The binder covered a helix and the neighboring strands and loops of its target, a HicB-like antitoxin domain-containing protein from a toxin-antitoxin system. The helix offered charged side chains beside a hydrophobic patch, while the strands offered backbone hydrogen bonds and a tyrosine ring.

Target sequence: MERTFNIIIEKGESGYYISEVIGLPGCHTQATTIDELINRTKEAILLYLEVNQEALYPTTQFLELQQIKVTA

The starting binder was an antibody Fv with a heavy chain (HC) and a light chain (LC): VH: EVQLVESGGGLVQPGGSLRLSCAASGFTLRSYRIHWVRQAPGKGLEWVAYINARIDDIYYADSVKGRFTISADTSKNTAYLQMNSLRAEDTAVYYCARTLPTFTGGGLYYHGLAYWGQGTLVTVSS VL: DIQMTQSPSSLSASVGDRVTITCRASQSIIYELAWYQQKPGKAPKLLIYSASTLQSGVPSRFSGSRSGTDFTLTISSLQPEDFATYYCQQNANSPYTFGQGTKVEIK

Numbering runs sequentially along each chain, and residues without an HC or LC label belong to the target. Every structure and effect on binding was computed rather than measured. Each step made one or two swaps in the current lead, the best design up to that point.

The first step was HC R54L, in CDR-H2, where arginine had rested against L46 and formed a salt bridge with E50. Were the binder to take on this swap, the prediction ran, binding would improve. Leucine lay against E43, L46 and L47, suggesting that nonpolar coverage of the helix was worth more here than the charge pair. The variant became the current lead.

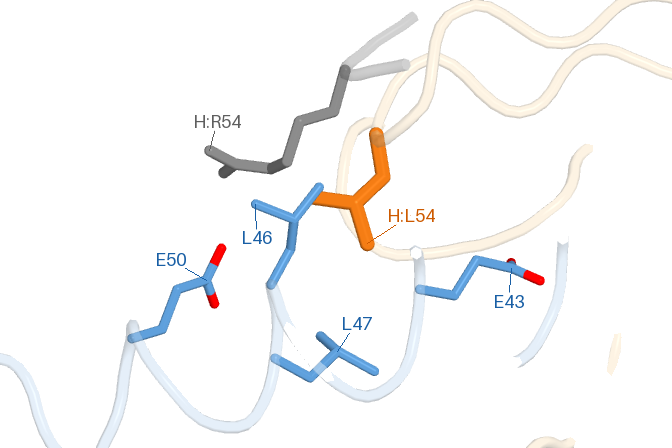
HC R54L is shown with the old side chain in gray, the new one in orange, and target E43, L46, L47 and E50 in blue. Each close-up shows one of several predicted models, with close polar atoms joined by dashes; some don't hold up in repeat predictions, and the text doesn't count them.

Next, HC I55V was paired with LC I30G. The HC isoleucine had touched N39, K42 and E43, and the LC isoleucine S14, G15, Y16 and T32. In simulations, the variant bound far less favorably than the current lead. No reliable pose emerged. Both swaps removed nonpolar bulk, but their effects could not be separated.

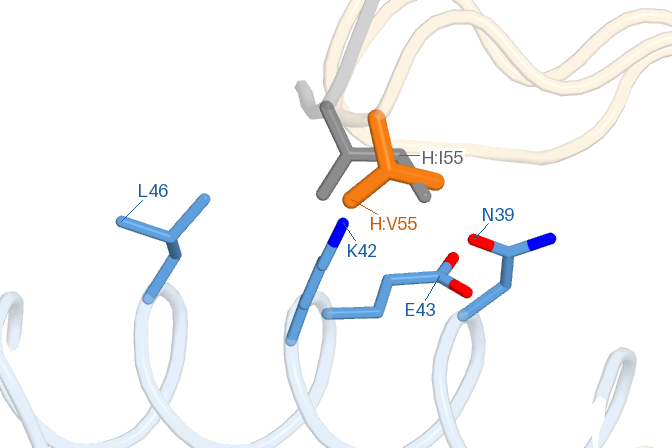
HC I55V is shown with target N39, K42, E43 and L46.

HC D57Y and HC G107Q replaced an aspartate hydrogen-bonded to N39 and a glycine that grazed G26 and H28. The predicted outcome for binding was essentially no change. Tyrosine leaned on N39 and glutamine on H28, but HC Y109 lost its hydrogen bond to H28, perhaps offsetting the gains. The pair was set aside.

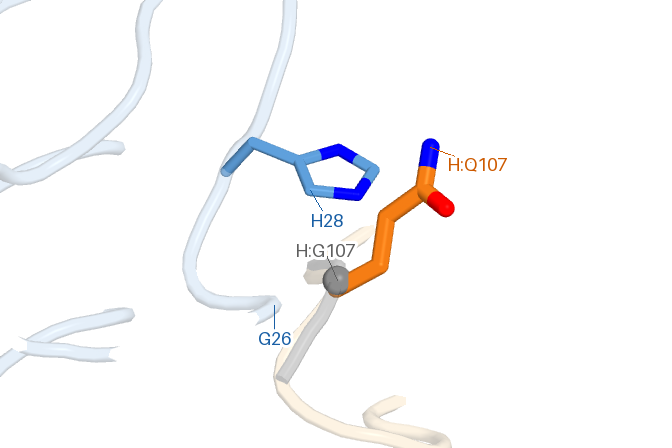
HC G107Q is shown with target G26 and H28.

HC N52Y enlarged an asparagine that had both pressed against E43 and hydrogen-bonded to it. The expected effect on affinity was severely detrimental. The complex could not be placed with confidence; a tyrosine ring was probably too large for a space that suited a small polar group.

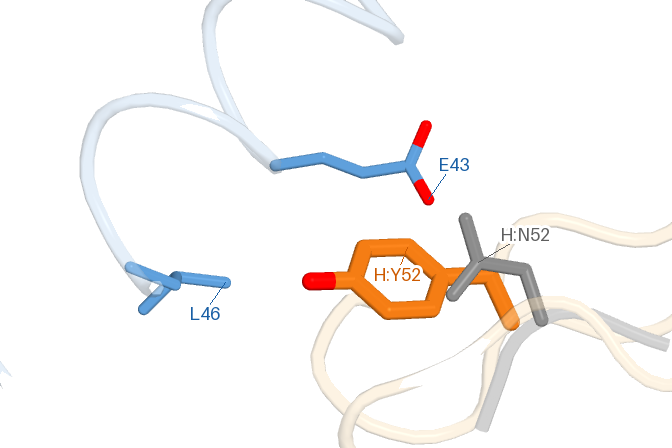
HC N52Y is shown with target E43 and L46.

LC I29S altered a CDR-L1 residue that had only brushed Y16 and T32. Were the binder to adopt it, the predicted result would be a large loss of binding. There was no dependable pose, and such faint contacts did not explain the loss. The isoleucine may have braced its loop from within.

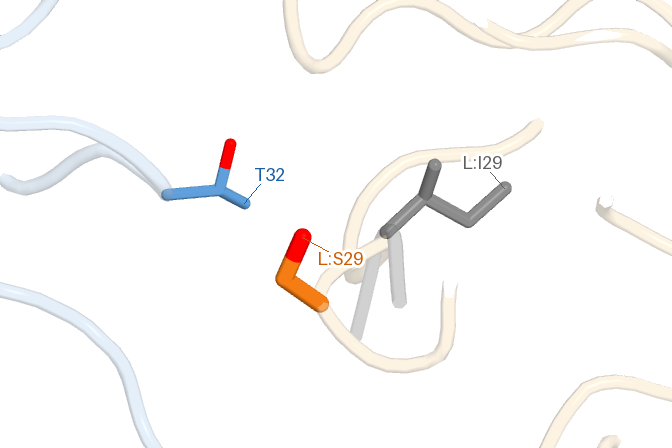
LC I29S is shown with target T32, the variant overlaid on the earlier design's pose.

LC N91D put a negative charge at a CDR-L3 position whose backbone had hydrogen-bonded to R40. In the simulated complex, the variant bound about as favorably as the current lead and was not kept. The bond persisted, as suits a contact that needs no particular side chain, and HC L108 picked up contact with L47.

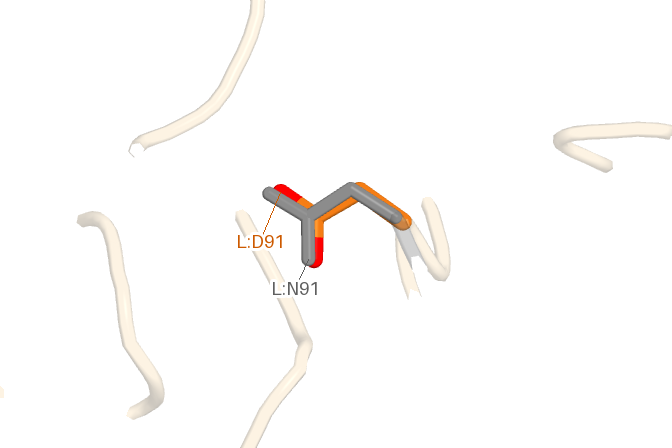
LC N91D is shown with no target residue near enough to draw.

The next step combined HC G106F and LC Y31R. The glycine had paired backbone to backbone with H28, and the tyrosine had made a backbone hydrogen bond to Y16. The computed outcome was a decline in binding. Phenylalanine reached Y48 and V51, its backbone now bonding to G26, while arginine scarcely met Y16. HC F103 lost A44 and Y48, and HC L108 lost R40. The new ring may have displaced useful packing, though either swap could have been responsible.

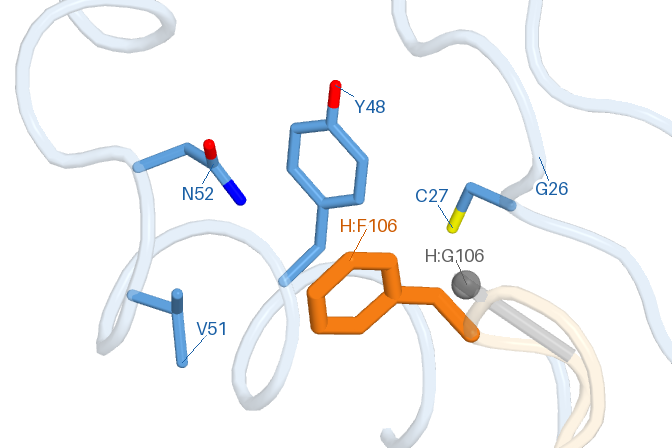
HC G106F is shown with target G26, C27, Y48, V51 and N52.

LC A92E replaced a small side chain nestled against T32. Its predicted effect on affinity was strongly detrimental. No trustworthy pose was found, but a long, charged glutamate plausibly could neither fit nor stay hydrated where a methyl group had sat.

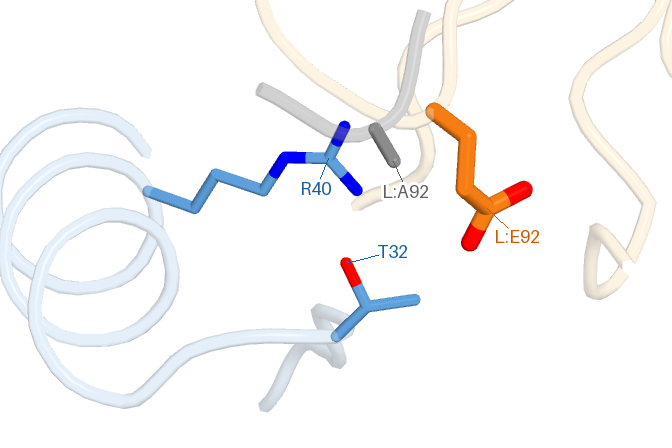
LC A92E is shown with target T32 and R40.

HC I55K exchanged the isoleucine lying across N39, K42 and E43 for lysine. Were the binder to carry it, little change in binding would be expected. Lysine found no lasting contact, and HC N52 and HC L54 let go of E43. New contacts may have compensated: HC S31 hydrogen-bonded to E50, HC Y32 met L47, and HC L54 met K42. The current lead stayed.

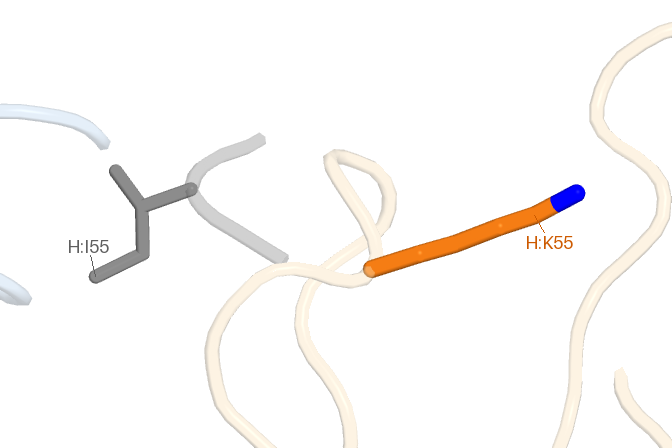
HC I55K is shown with the old binder overlaid on the new pose and no target residue near enough to draw.

HC Y109Q came with LC I30L. The tyrosine had hydrogen-bonded to H28 and rested on H28 and Q30, while the isoleucine had covered S14, G15, Y16 and T32. In simulations, this variant bound far less favorably than the current lead. Its pose was uncertain. The missing ring, the altered branching or both may have spoiled the fit against the strands.

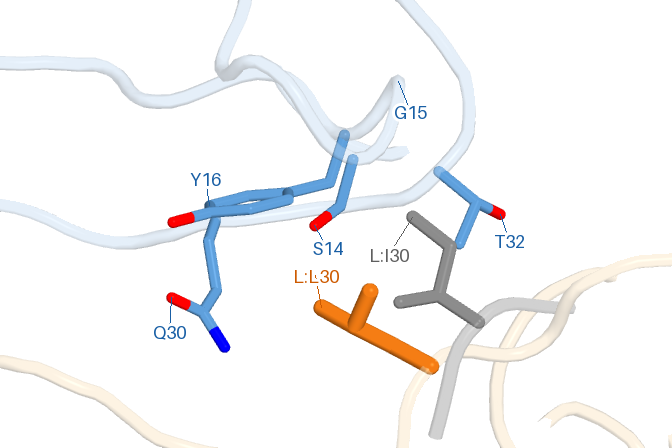
LC I30L is shown with target S14, G15, Y16, Q30 and T32.

LC N93F changed an asparagine at the fringe of T33 and E36. The modelled outcome was a decline in binding. Phenylalanine only skimmed T32 and T33, apparently adding hydrophobic bulk with nowhere to bury it, though the contacts gave no clear cause.

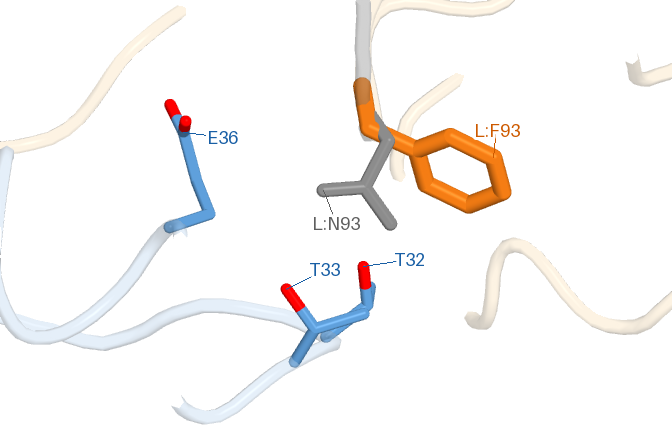
LC N93F is shown with target T32, T33 and E36.

HC I55V was then tried with HC F103L, shrinking the isoleucine on N39, K42 and E43 and the phenylalanine on A44, L47 and Y48. The computed effect on affinity was detrimental. Valine retained only K42 and leucine only L47. Among other shifts, the backbone bond from HC G106 to H28 gave way to one from HC G107 to G26. Thinner coverage of the helix was a likely cause, although neither swap was tested alone.

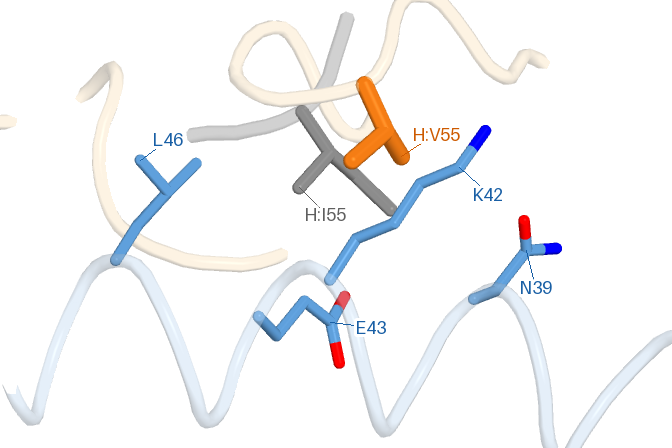
HC I55V is shown beside target N39, K42, E43 and L46.

HC S31R and HC D57Y replaced a serine just within reach of E50 and the aspartate hydrogen-bonded to N39. Were the binder to take on both, the predicted result would be better binding. Arginine formed a salt bridge with E50, and tyrosine lay against N39. Since HC D57Y had earlier been part of a neutral pair, the salt bridge was a tempting explanation, but no variant isolated it. Both swaps entered the current lead.

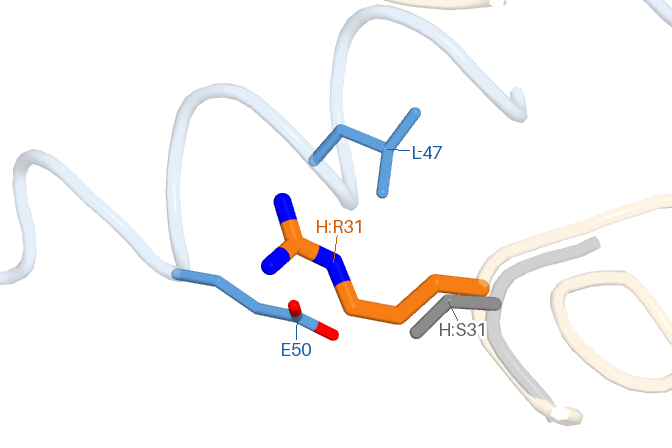
HC S31R is shown with target L47 and E50.

LC I30F and LC E32L followed. The isoleucine had covered S14, G15, Y16 and T32; the glutamate had touched and hydrogen-bonded to Y16 and formed a salt bridge with R40. The simulated variant bound far less favorably than the current lead. No convincing pose remained. Leucine could not supply those polar bonds, and phenylalanine may have crowded the strand.

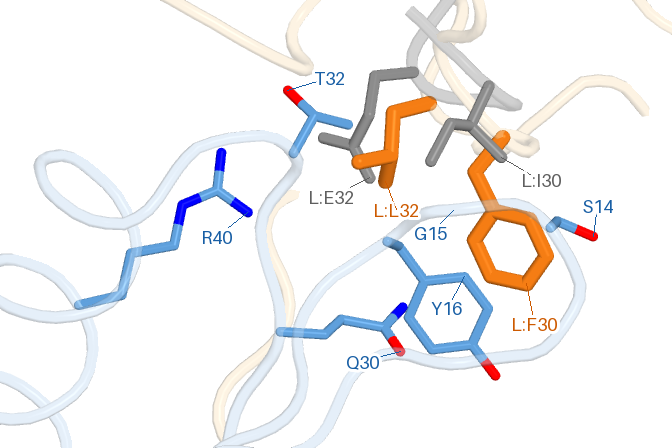
LC I30F and LC E32L are shown with target S14, G15, Y16, Q30, T32 and R40.

HC G107W placed a large ring where glycine had grazed G26 and H28. The predicted outcome was no appreciable change in binding, and glycine stayed. Tryptophan reached I18, H28 and T29, but HC L108 lost R40 and HC Y109 lost its hydrogen bond to H28. As with glutamine here, new packing seemed to be traded against existing contacts.

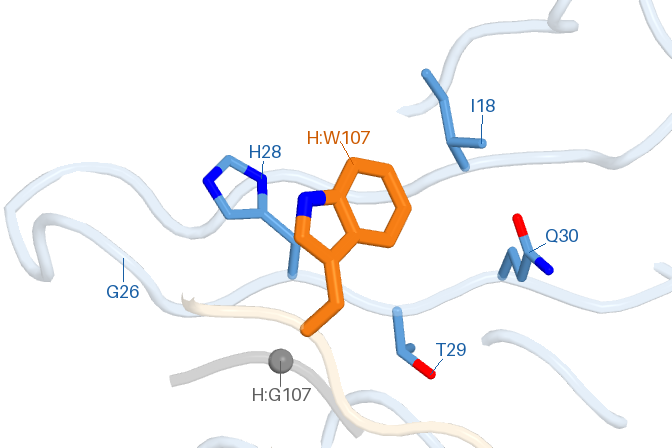
HC G107W is shown with target I18, G26, H28, T29 and Q30.

HC P101Y replaced a CDR-H3 proline that had made no consistent contact with the target. The expected effect on affinity was highly beneficial. Tyrosine settled against L47, although HC L108 lost R40. The ring probably buried more of the helix's hydrophobic patch, and removing proline may also have relaxed the loop. This variant became the current lead.

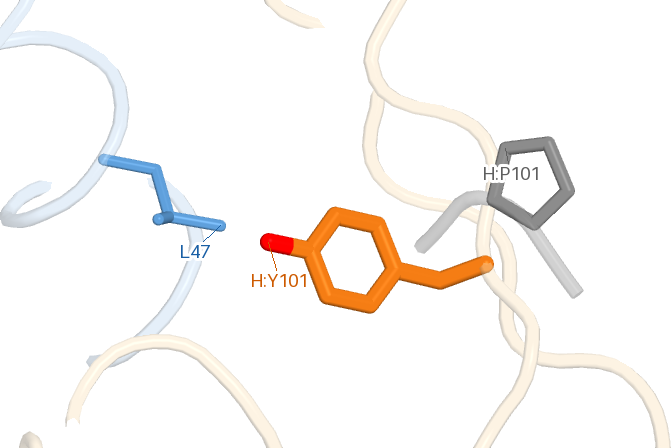
HC P101Y is shown with target L47.

HC G106E changed the glycine whose backbone had paired with that of H28. Were the binder to accept this swap, a loss of binding would be predicted. Glutamate still made a backbone hydrogen bond to H28, but the backbone-to-backbone pairing was gone, and HC Y109 lost its hold on H28. Both replacements tried here disturbed that pairing, suggesting that it relied on glycine's flexibility.

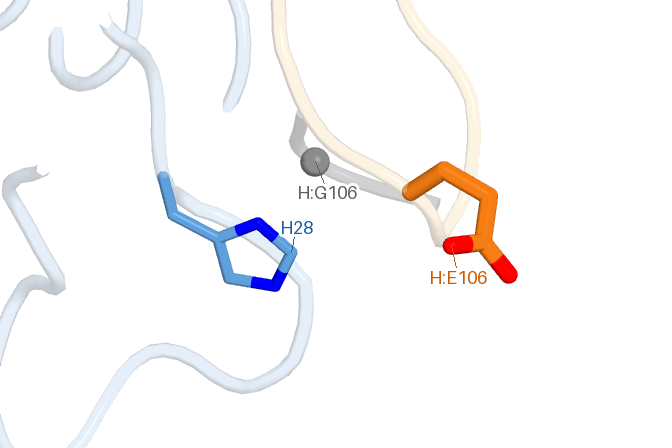
HC G106E is shown with target H28, the old binder overlaid on the new pose.

The best design overall carried HC S31R, HC R54L, HC D57Y and HC P101Y, with the LC unchanged. It was predicted to bind far better than the starting design, and its interface was modelled with confidence.

Final sequence: VH: EVQLVESGGGLVQPGGSLRLSCAASGFTLRRYRIHWVRQAPGKGLEWVAYINALIDYIYYADSVKGRFTISADTSKNTAYLQMNSLRAEDTAVYYCARTLYTFTGGGLYYHGLAYWGQGTLVTVSS VL: DIQMTQSPSSLSASVGDRVTITCRASQSIIYELAWYQQKPGKAPKLLIYSASTLQSGVPSRFSGSRSGTDFTLTISSLQPEDFATYYCQQNANSPYTFGQGTKVEIK

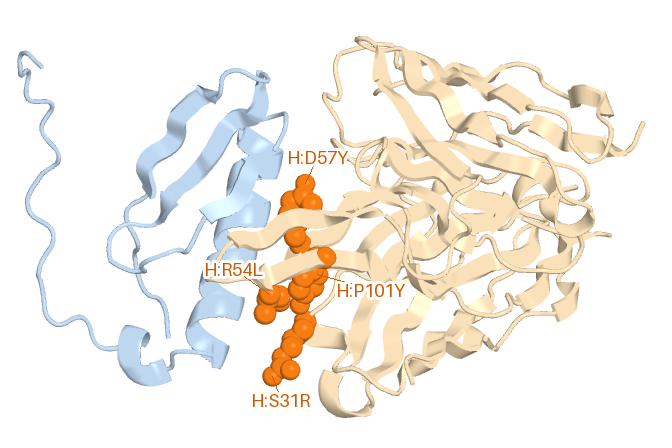
The final complex is shown with the target in pale blue, the binder in pale orange, and side chains that differ from the start as orange spheres.

Against this target, the predictions favored hydrophobic and aromatic side chains around L47, supplied by HC L54, HC Y101 and HC F103. Matching charges bordered that patch: HC R30 and HC R31 paired with E50, HC R33 with E36 and E43, and LC E32 with R40. A small polar HC N52 and an aromatic HC Y110 hydrogen-bonded to E43, while HC Y57 covered N39. Along the strands, the favored designs kept the backbone bonds of HC G106 and HC L108 to H28, the ring of HC Y109, and the isoleucines LC I29 and LC I30.

The predictions argued against bulk at HC N52, HC G106, LC A92 and LC N93, and against a small polar residue at LC I29; every pair of swaps involving LC I30 also fared poorly. Extra bulk at HC G107 brought no net gain. What they favored most was fuller coverage of the helix with the strand contacts left intact.